The target was CcmA from Pseudomonadota, the ATP-binding protein of an ABC exporter involved in cytochrome c maturation.

Target sequence: MKLTADNLTCERGGRIVFAGIGFSLGEGQLMQLTGPNGAGKSSLLRLIAGLNEAAAGTLVLAGGDSDLTIGQQAHYIAHQEAVKTALTVEENLAFWRDFLGGGSLEAALEAFALSRFASFQAGLLSAGQKRRLALARLALITRRLWLLDEPTVGLDTASLARLVAVMSAHLDRGGMIIAATHVPLGRDPDLRLDLEGRT

Starting nanobody: QVQLVESGGGLVQPRGSLRLSCAASGFTLSIQFFSWYRQAPGKEREMVSTIDRLTGSTNYSDSVKGRFTISRDNAKNTVYLHMNSLKPEDTAVYYCNAWTPLDDPWGQGTQVTVSS

Predicted structure:
Amino acid sequence: MKLTADNLTCERGGRIVFAGIGFSLGEGQLMQLTGPNGAGKSSLLRLIAGLNEAAAGTLVLAGGDSDLTIGQQAHYIAHQEAVKTALTVEENLAFWRDFLGGGSLEAALEAFALSRFASFQAGLLSAGQKRRLALARLALITRRLWLLDEPTVGLDTASLARLVAVMSAHLDRGGMIIAATHVPLGRDPDLRLDLEGRT
Amino acid sequence: QVQLVESGGGLVQPRGSLRLSCAASGFTLSIQFFSWYRQAPGKEREMVSTIDRLTGSTNYSDSVKGRFTISRDNAKNTVYLHMNSLKPEDTAVYYCNAWTPLDDPWGQGTQVTVSS
């Protein structure tokens, strides 16, 4: 499985956010996205996830399911917590498992230290706890491509270590990760893409 | 942002039928799931049905299986709840909800009343 971008260009409100972006990401590889705020890191992740359309260029996931879009075969974890606030923690995870196919709720809860909060309504969680619930999807549902927008924001040291462990295990199994962050992830990235000045 | 507007609620006789609609606007390409929830007087809000916008896969609560059908029209960015064999217990405010990777927006709700 290989994600290839060629001449990707993103426009926002008639202005070029970035242009001419190319990369090739293979199995077991981590790409780190860097650049100042507003340089287009979130825009690039959303474009790969199929939440925006490119102004130009191509994006191909070779070795995936040809009946699915790239976004349907990826995890996209936004910088804000998109959890179902009317559901409990375990109901959020059961919802994803039932629709997307997945493993053990218990294992996903344990991966991010959420077991004692399983019956809590997600709307009552702190921002950091909601972040961990959003990240727990990574441990619940198998997707080979991960698109992570500032995944470490709002995590304490223990939670960061848990995320790093989950990411490392994913890469070791031949998974692929694109992470927008300036924070070290516990392993050297195979690719670095700096979006500064890429207009 | 995504905005949701429900319509189609009203007063209906037992064993009657009703169709609810929920029209989505704004950044609708981001929507992955549409859901209907309901809240009866004095009860917690409960999920009724969910549809995956892209695949069409559906889920139903046990209380409505076989009586309610969720469907979508992606060209109109609209989801429907076809309610058949209505019972007084189905009396509630029905809410449309969407999930995106960025947001979990709600509509304002539409009242369904099943008279005895």

The site combined a hydrophobic helical patch (F95, W96, F99 and L100), a loop from A78 to L87 bearing the charged K84, and a flank including L51, Q72 and Y76. Residues are numbered sequentially along each chain, rather than by an antibody convention. All structures and binding outcomes were computed predictions, and none was measured.

The first variant combined Q32A in the binder's CDR1 with W99V in CDR3. Q32 had no stable contact, whereas W99 lay against target A82, K84 and W96 and hydrogen-bonded to the A82 backbone. The pair was predicted to impair binding severely. No reliable complex emerged. Valine may have been too short to replace the indole, but the edits were not tested separately.

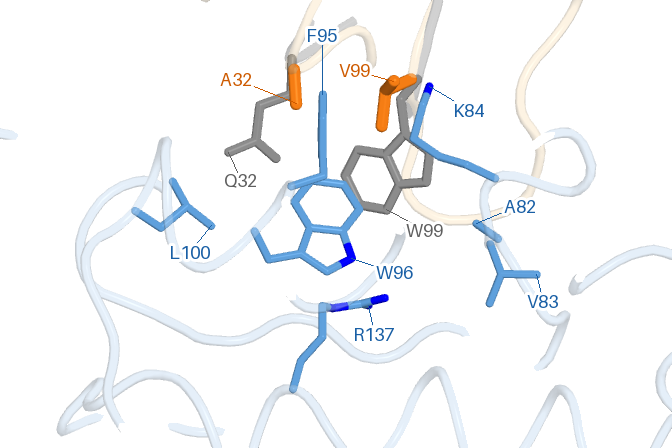
Q32A and W99V, laid onto the earlier pose near target A82, K84 and W96, with old side chains gray, new ones orange and target residues blue. In every panel, a dashed line is a polar contact in that particular model; a bond that most other predictions lack is treated as absent in the text.

W99Q was paired with P101Y, again replacing the tryptophan along with a CDR3 proline that rested on target L51 and Y76. Predicted binding was greatly impaired, and the nanobody could not be placed with confidence. A polar amide among nonpolar groups or a bulky new ring could have been responsible.

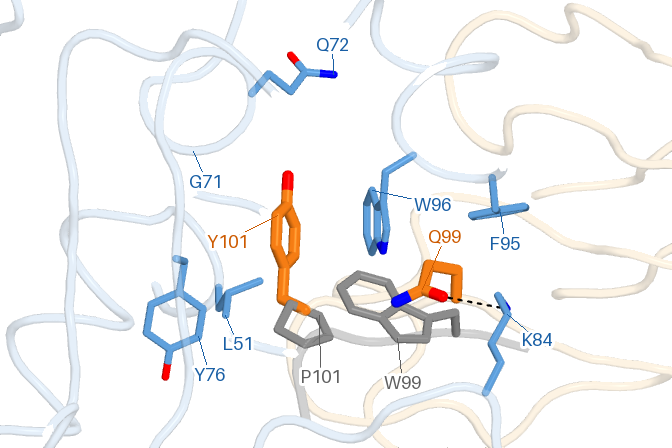
W99Q and P101Y with target L51, Y76, K84 and W96.

Next came N59Y and D104L. In CDR2, N59 touched target F99, while D104 in CDR3 formed a salt bridge with target K84. Together the edits were predicted to impair binding sharply, leaving the pose uncertain. Leucine cannot pair with a charged lysine, which offered one explanation, although the tyrosine may also have contributed.

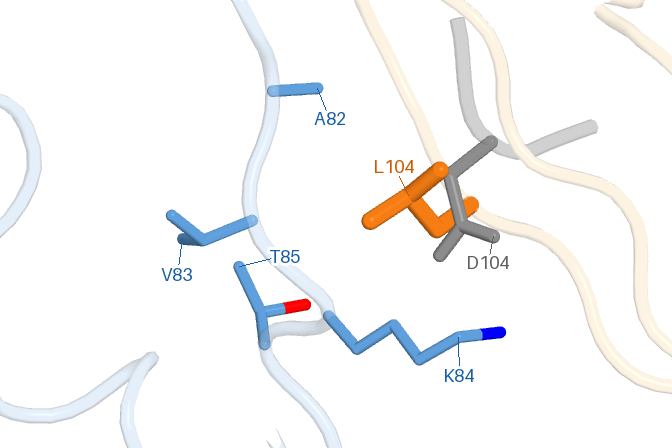
D104L beside target V83, K84 and T85.

T55L altered a CDR2 threonine that only grazed target Q72. This edit was predicted to impair binding, and it gave no dependable pose. So faint an original contact did not explain the loss.

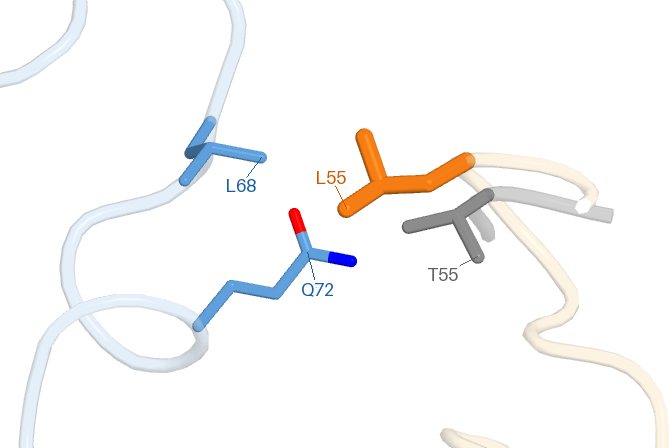
T55L near target L68 and Q72.

P101M exchanged the proline lying on target L51 and Y76 for methionine. It was predicted to improve binding greatly, and the variant became the best design so far. Methionine kept the same partners. Its longer, flexible, nonpolar side chain probably fitted them more closely, though removing proline may also have relaxed the loop.

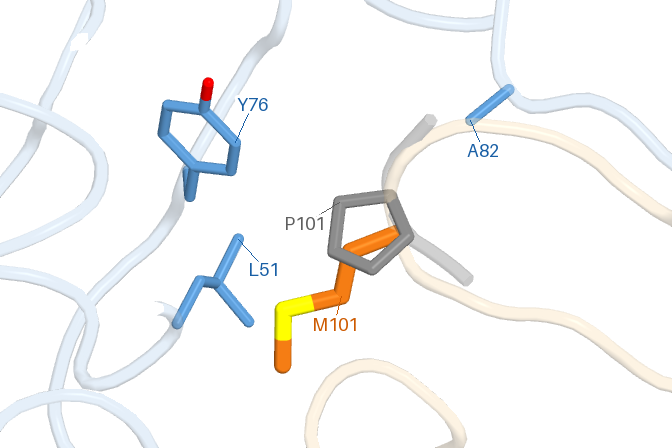
P101M with target L51, Y76 and A82.

With M101 in place, L102F changed the neighboring leucine, which packed against target R46 and Y76. A large impairment of binding was predicted. No convincing arrangement of the complex was found, suggesting that hydrophobicity alone was insufficient here and that shape mattered.

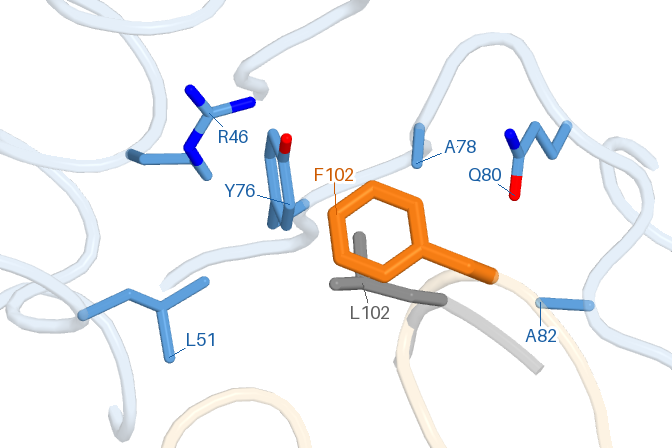
L102F among target R46, Y76, A78 and Q80.

N97I replaced a CDR3 asparagine that hydrogen-bonded to target K84. The change was predicted to impair binding heavily, and the pose became unreliable. Isoleucine has no side-chain acceptor, so it probably left the lysine's charged tip beside a nonpolar surface.

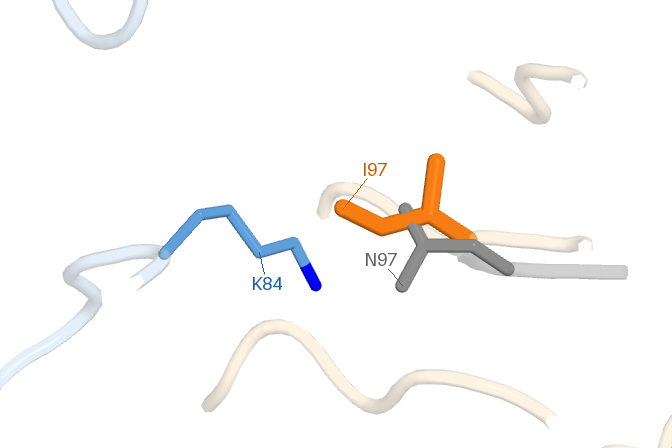
N97I next to target K84.

Another variant joined F33L to L102K. The CDR1 phenylalanine sat against target F95, F99 and L100, and L102 against target R46 and Y76. Binding was predicted to be much impaired, with no trustworthy pose. Losing the aromatic ring and bringing a positive charge near R46 were both plausible costs, but their shares could not be separated.

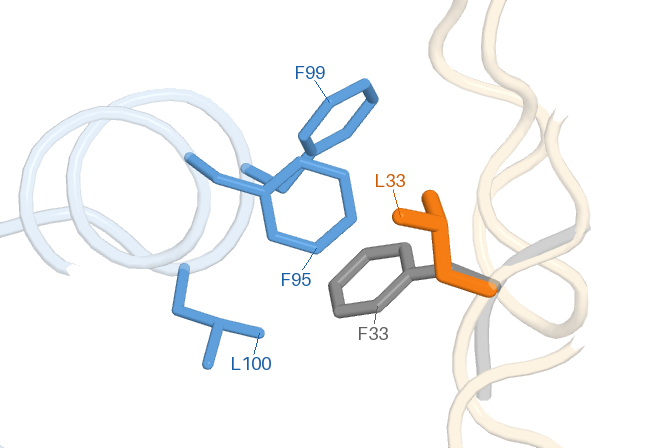
F33L, laid onto the earlier pose, with target F95, F99 and L100.

L102Y put tyrosine in place of the same leucine beside target R46 and Y76. This was predicted to impair binding badly. As with phenylalanine, the docking was uncertain, so adding a hydroxyl apparently did not make a ring acceptable there.

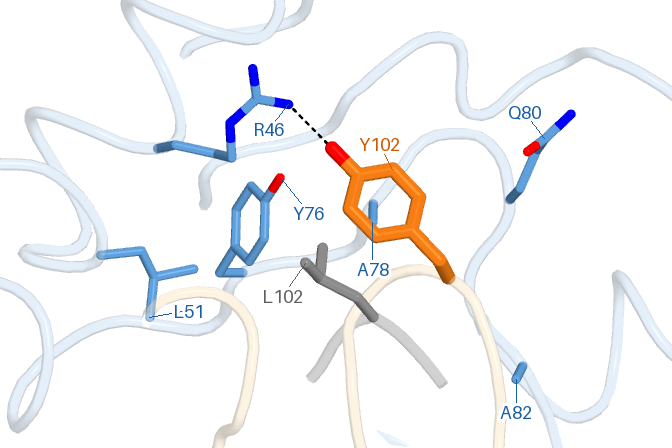
L102Y among target R46, Y76, A78 and Q80.

In CDR2, L54N changed a leucine that leaned on target Q72. The edit was predicted to improve binding and joined M101 in the best design so far. The asparagine made only glancing contact with Q72, so new contacts did not account for the gain. A polar side chain may simply have suited this polar edge better.

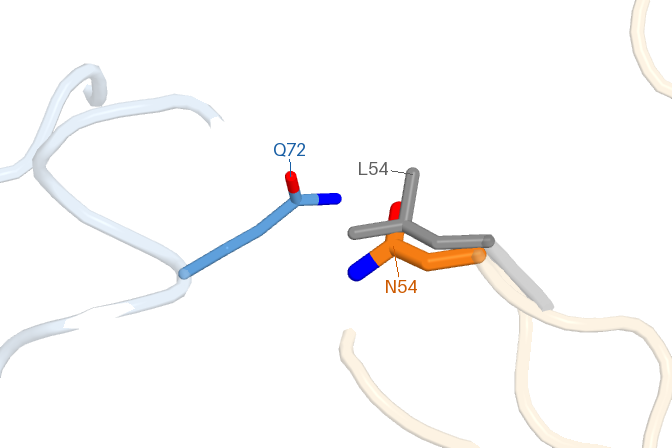
L54N beside target Q72.

F27V and W99A were then made together. F27, in CDR1, touched target L51, and W99 retained its original contacts while also reaching target R137. The prediction was a major impairment of binding. The nanobody shifted, V27 had no lasting contact, and A99 merely brushed target K84 and F95. Shrinking both side chains probably removed too much packing.

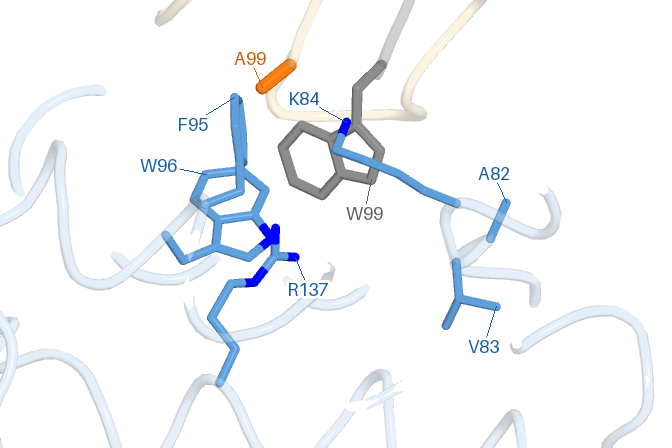
W99A with target A82, K84, F95, W96 and R137.

Q32E introduced a negative charge at a CDR1 position that had no consistent partner. It was predicted to impair binding strongly. E32 did form a salt bridge with target R137, but binder W99 lost its packing on A82 and R137 and met N92 and F95 instead. The new ion pair seemed to come at the expense of the neighboring fit.

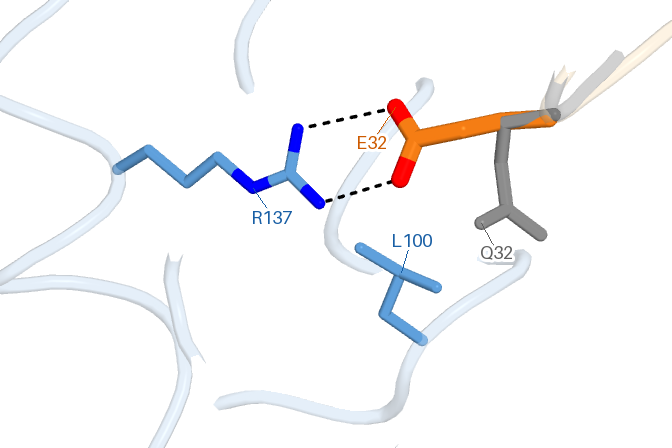
Q32E near target L100 and R137.

F27L, on its own, replaced the ring resting on target L51. Predicted binding was substantially impaired. L27 scarcely reached target R46 and L51. Elsewhere, binder Q32 and F33 gained contact with target W96 and N54 hydrogen-bonded to Q72, but F33 lost L100 and W99 lost R137. The smaller side chain may have unsettled the surrounding packing.

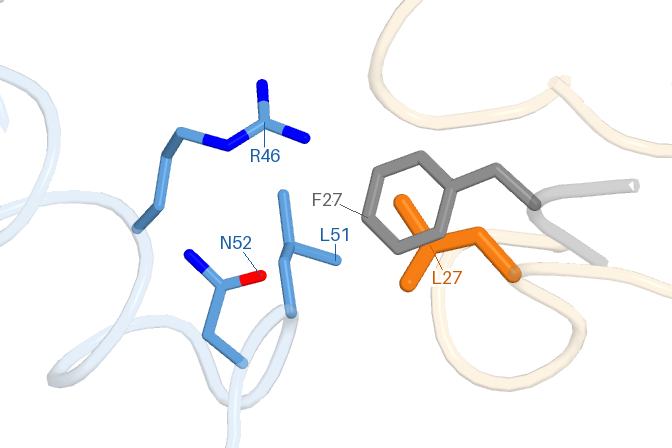
F27L with target R46, L51 and N52.

F27L was also combined with W99L, removing both the ring on target L51 and the indole that touched target A82, K84, W96 and R137. This pair was predicted to improve binding, and both edits entered the best design so far. L27 remained peripheral, while L99 gave up the backbone hydrogen bond and nestled against target V83, K84, F95 and W96. Binder N54 packed against and hydrogen-bonded to Q72, and D104 gained contact with V83.

Since F27L alone had been unfavorable, W99L made the difference in this background, although it was never tried with F27 retained. Leucine plausibly fitted the hydrophobic recess better than tryptophan, while offering more nonpolar bulk than alanine, valine or glutamine.

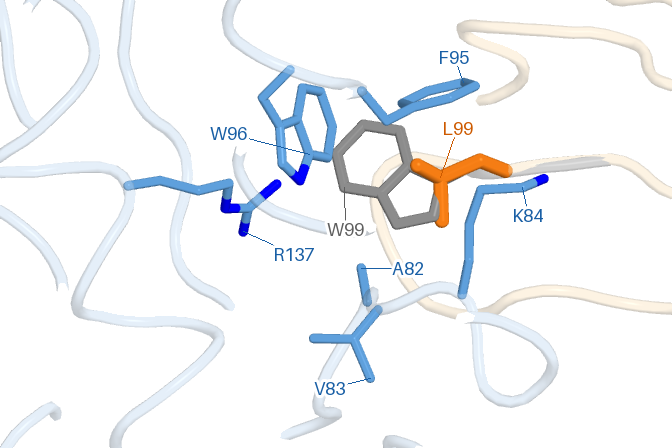
W99L among target V83, K84, F95 and W96.

L102N changed a leucine that by now only skimmed target R46, Y76, A78 and Q80 to A82. It was predicted to impair binding by a wide margin. N102 grazed just Q80 to A82, and the binder lost the packing of F33 on L100 and D104 on V83, along with the N54 hydrogen bond to Q72. These wider losses suggested that leucine helped position CDR3, a role that would also fit the results for the other replacements.

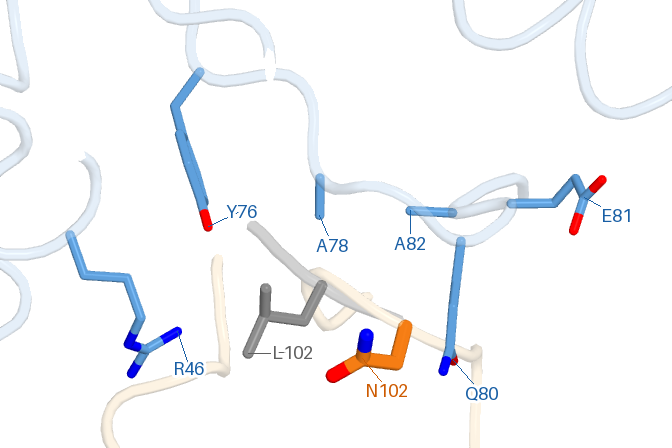
L102N with target R46, Y76, Q80, E81 and A82.

The best design overall carried F27L, L54N, W99L and P101M. It had a confidently modelled interface and was predicted to bind far better than the starting nanobody.

Final sequence: QVQLVESGGGLVQPRGSLRLSCAASGLTLSIQFFSWYRQAPGKEREMVSTIDRNTGSTNYSDSVKGRFTISRDNAKNTVYLHMNSLKPEDTAVYYCNALTMLDDPWGQGTQVTVSS

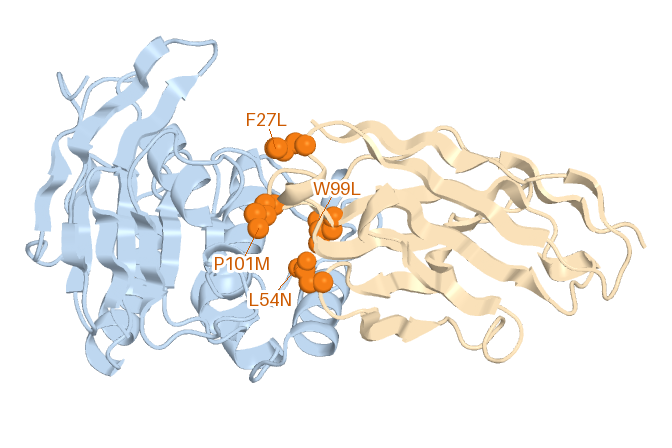
The final complex, with the target pale blue, the binder pale orange and the side chains changed from the start shown as orange spheres.

For this target, the predictions favored well-fitted nonpolar side chains around a polar center. Binder F33 covered the target's F95, W96, F99 and L100 patch, L99 lay between that helix and V83, and flexible M101 met L51, G71 and Y76. Target K84 was best served by polar neighbors: N97 hydrogen-bonded to it, and D104 lay against it while hydrogen-bonding to T85. Asparagine was preferred to leucine at binder position 54, facing target Q72.

The predictions argued against aromatic or polar replacements for binder L102, hydrophobic residues at 55 or 97, and an acid at 32. They also disfavored shrinking F27 without leucine at 99 and, less certainly because the edits came in pairs, small or polar residues at 99 and the loss of F33 or D104.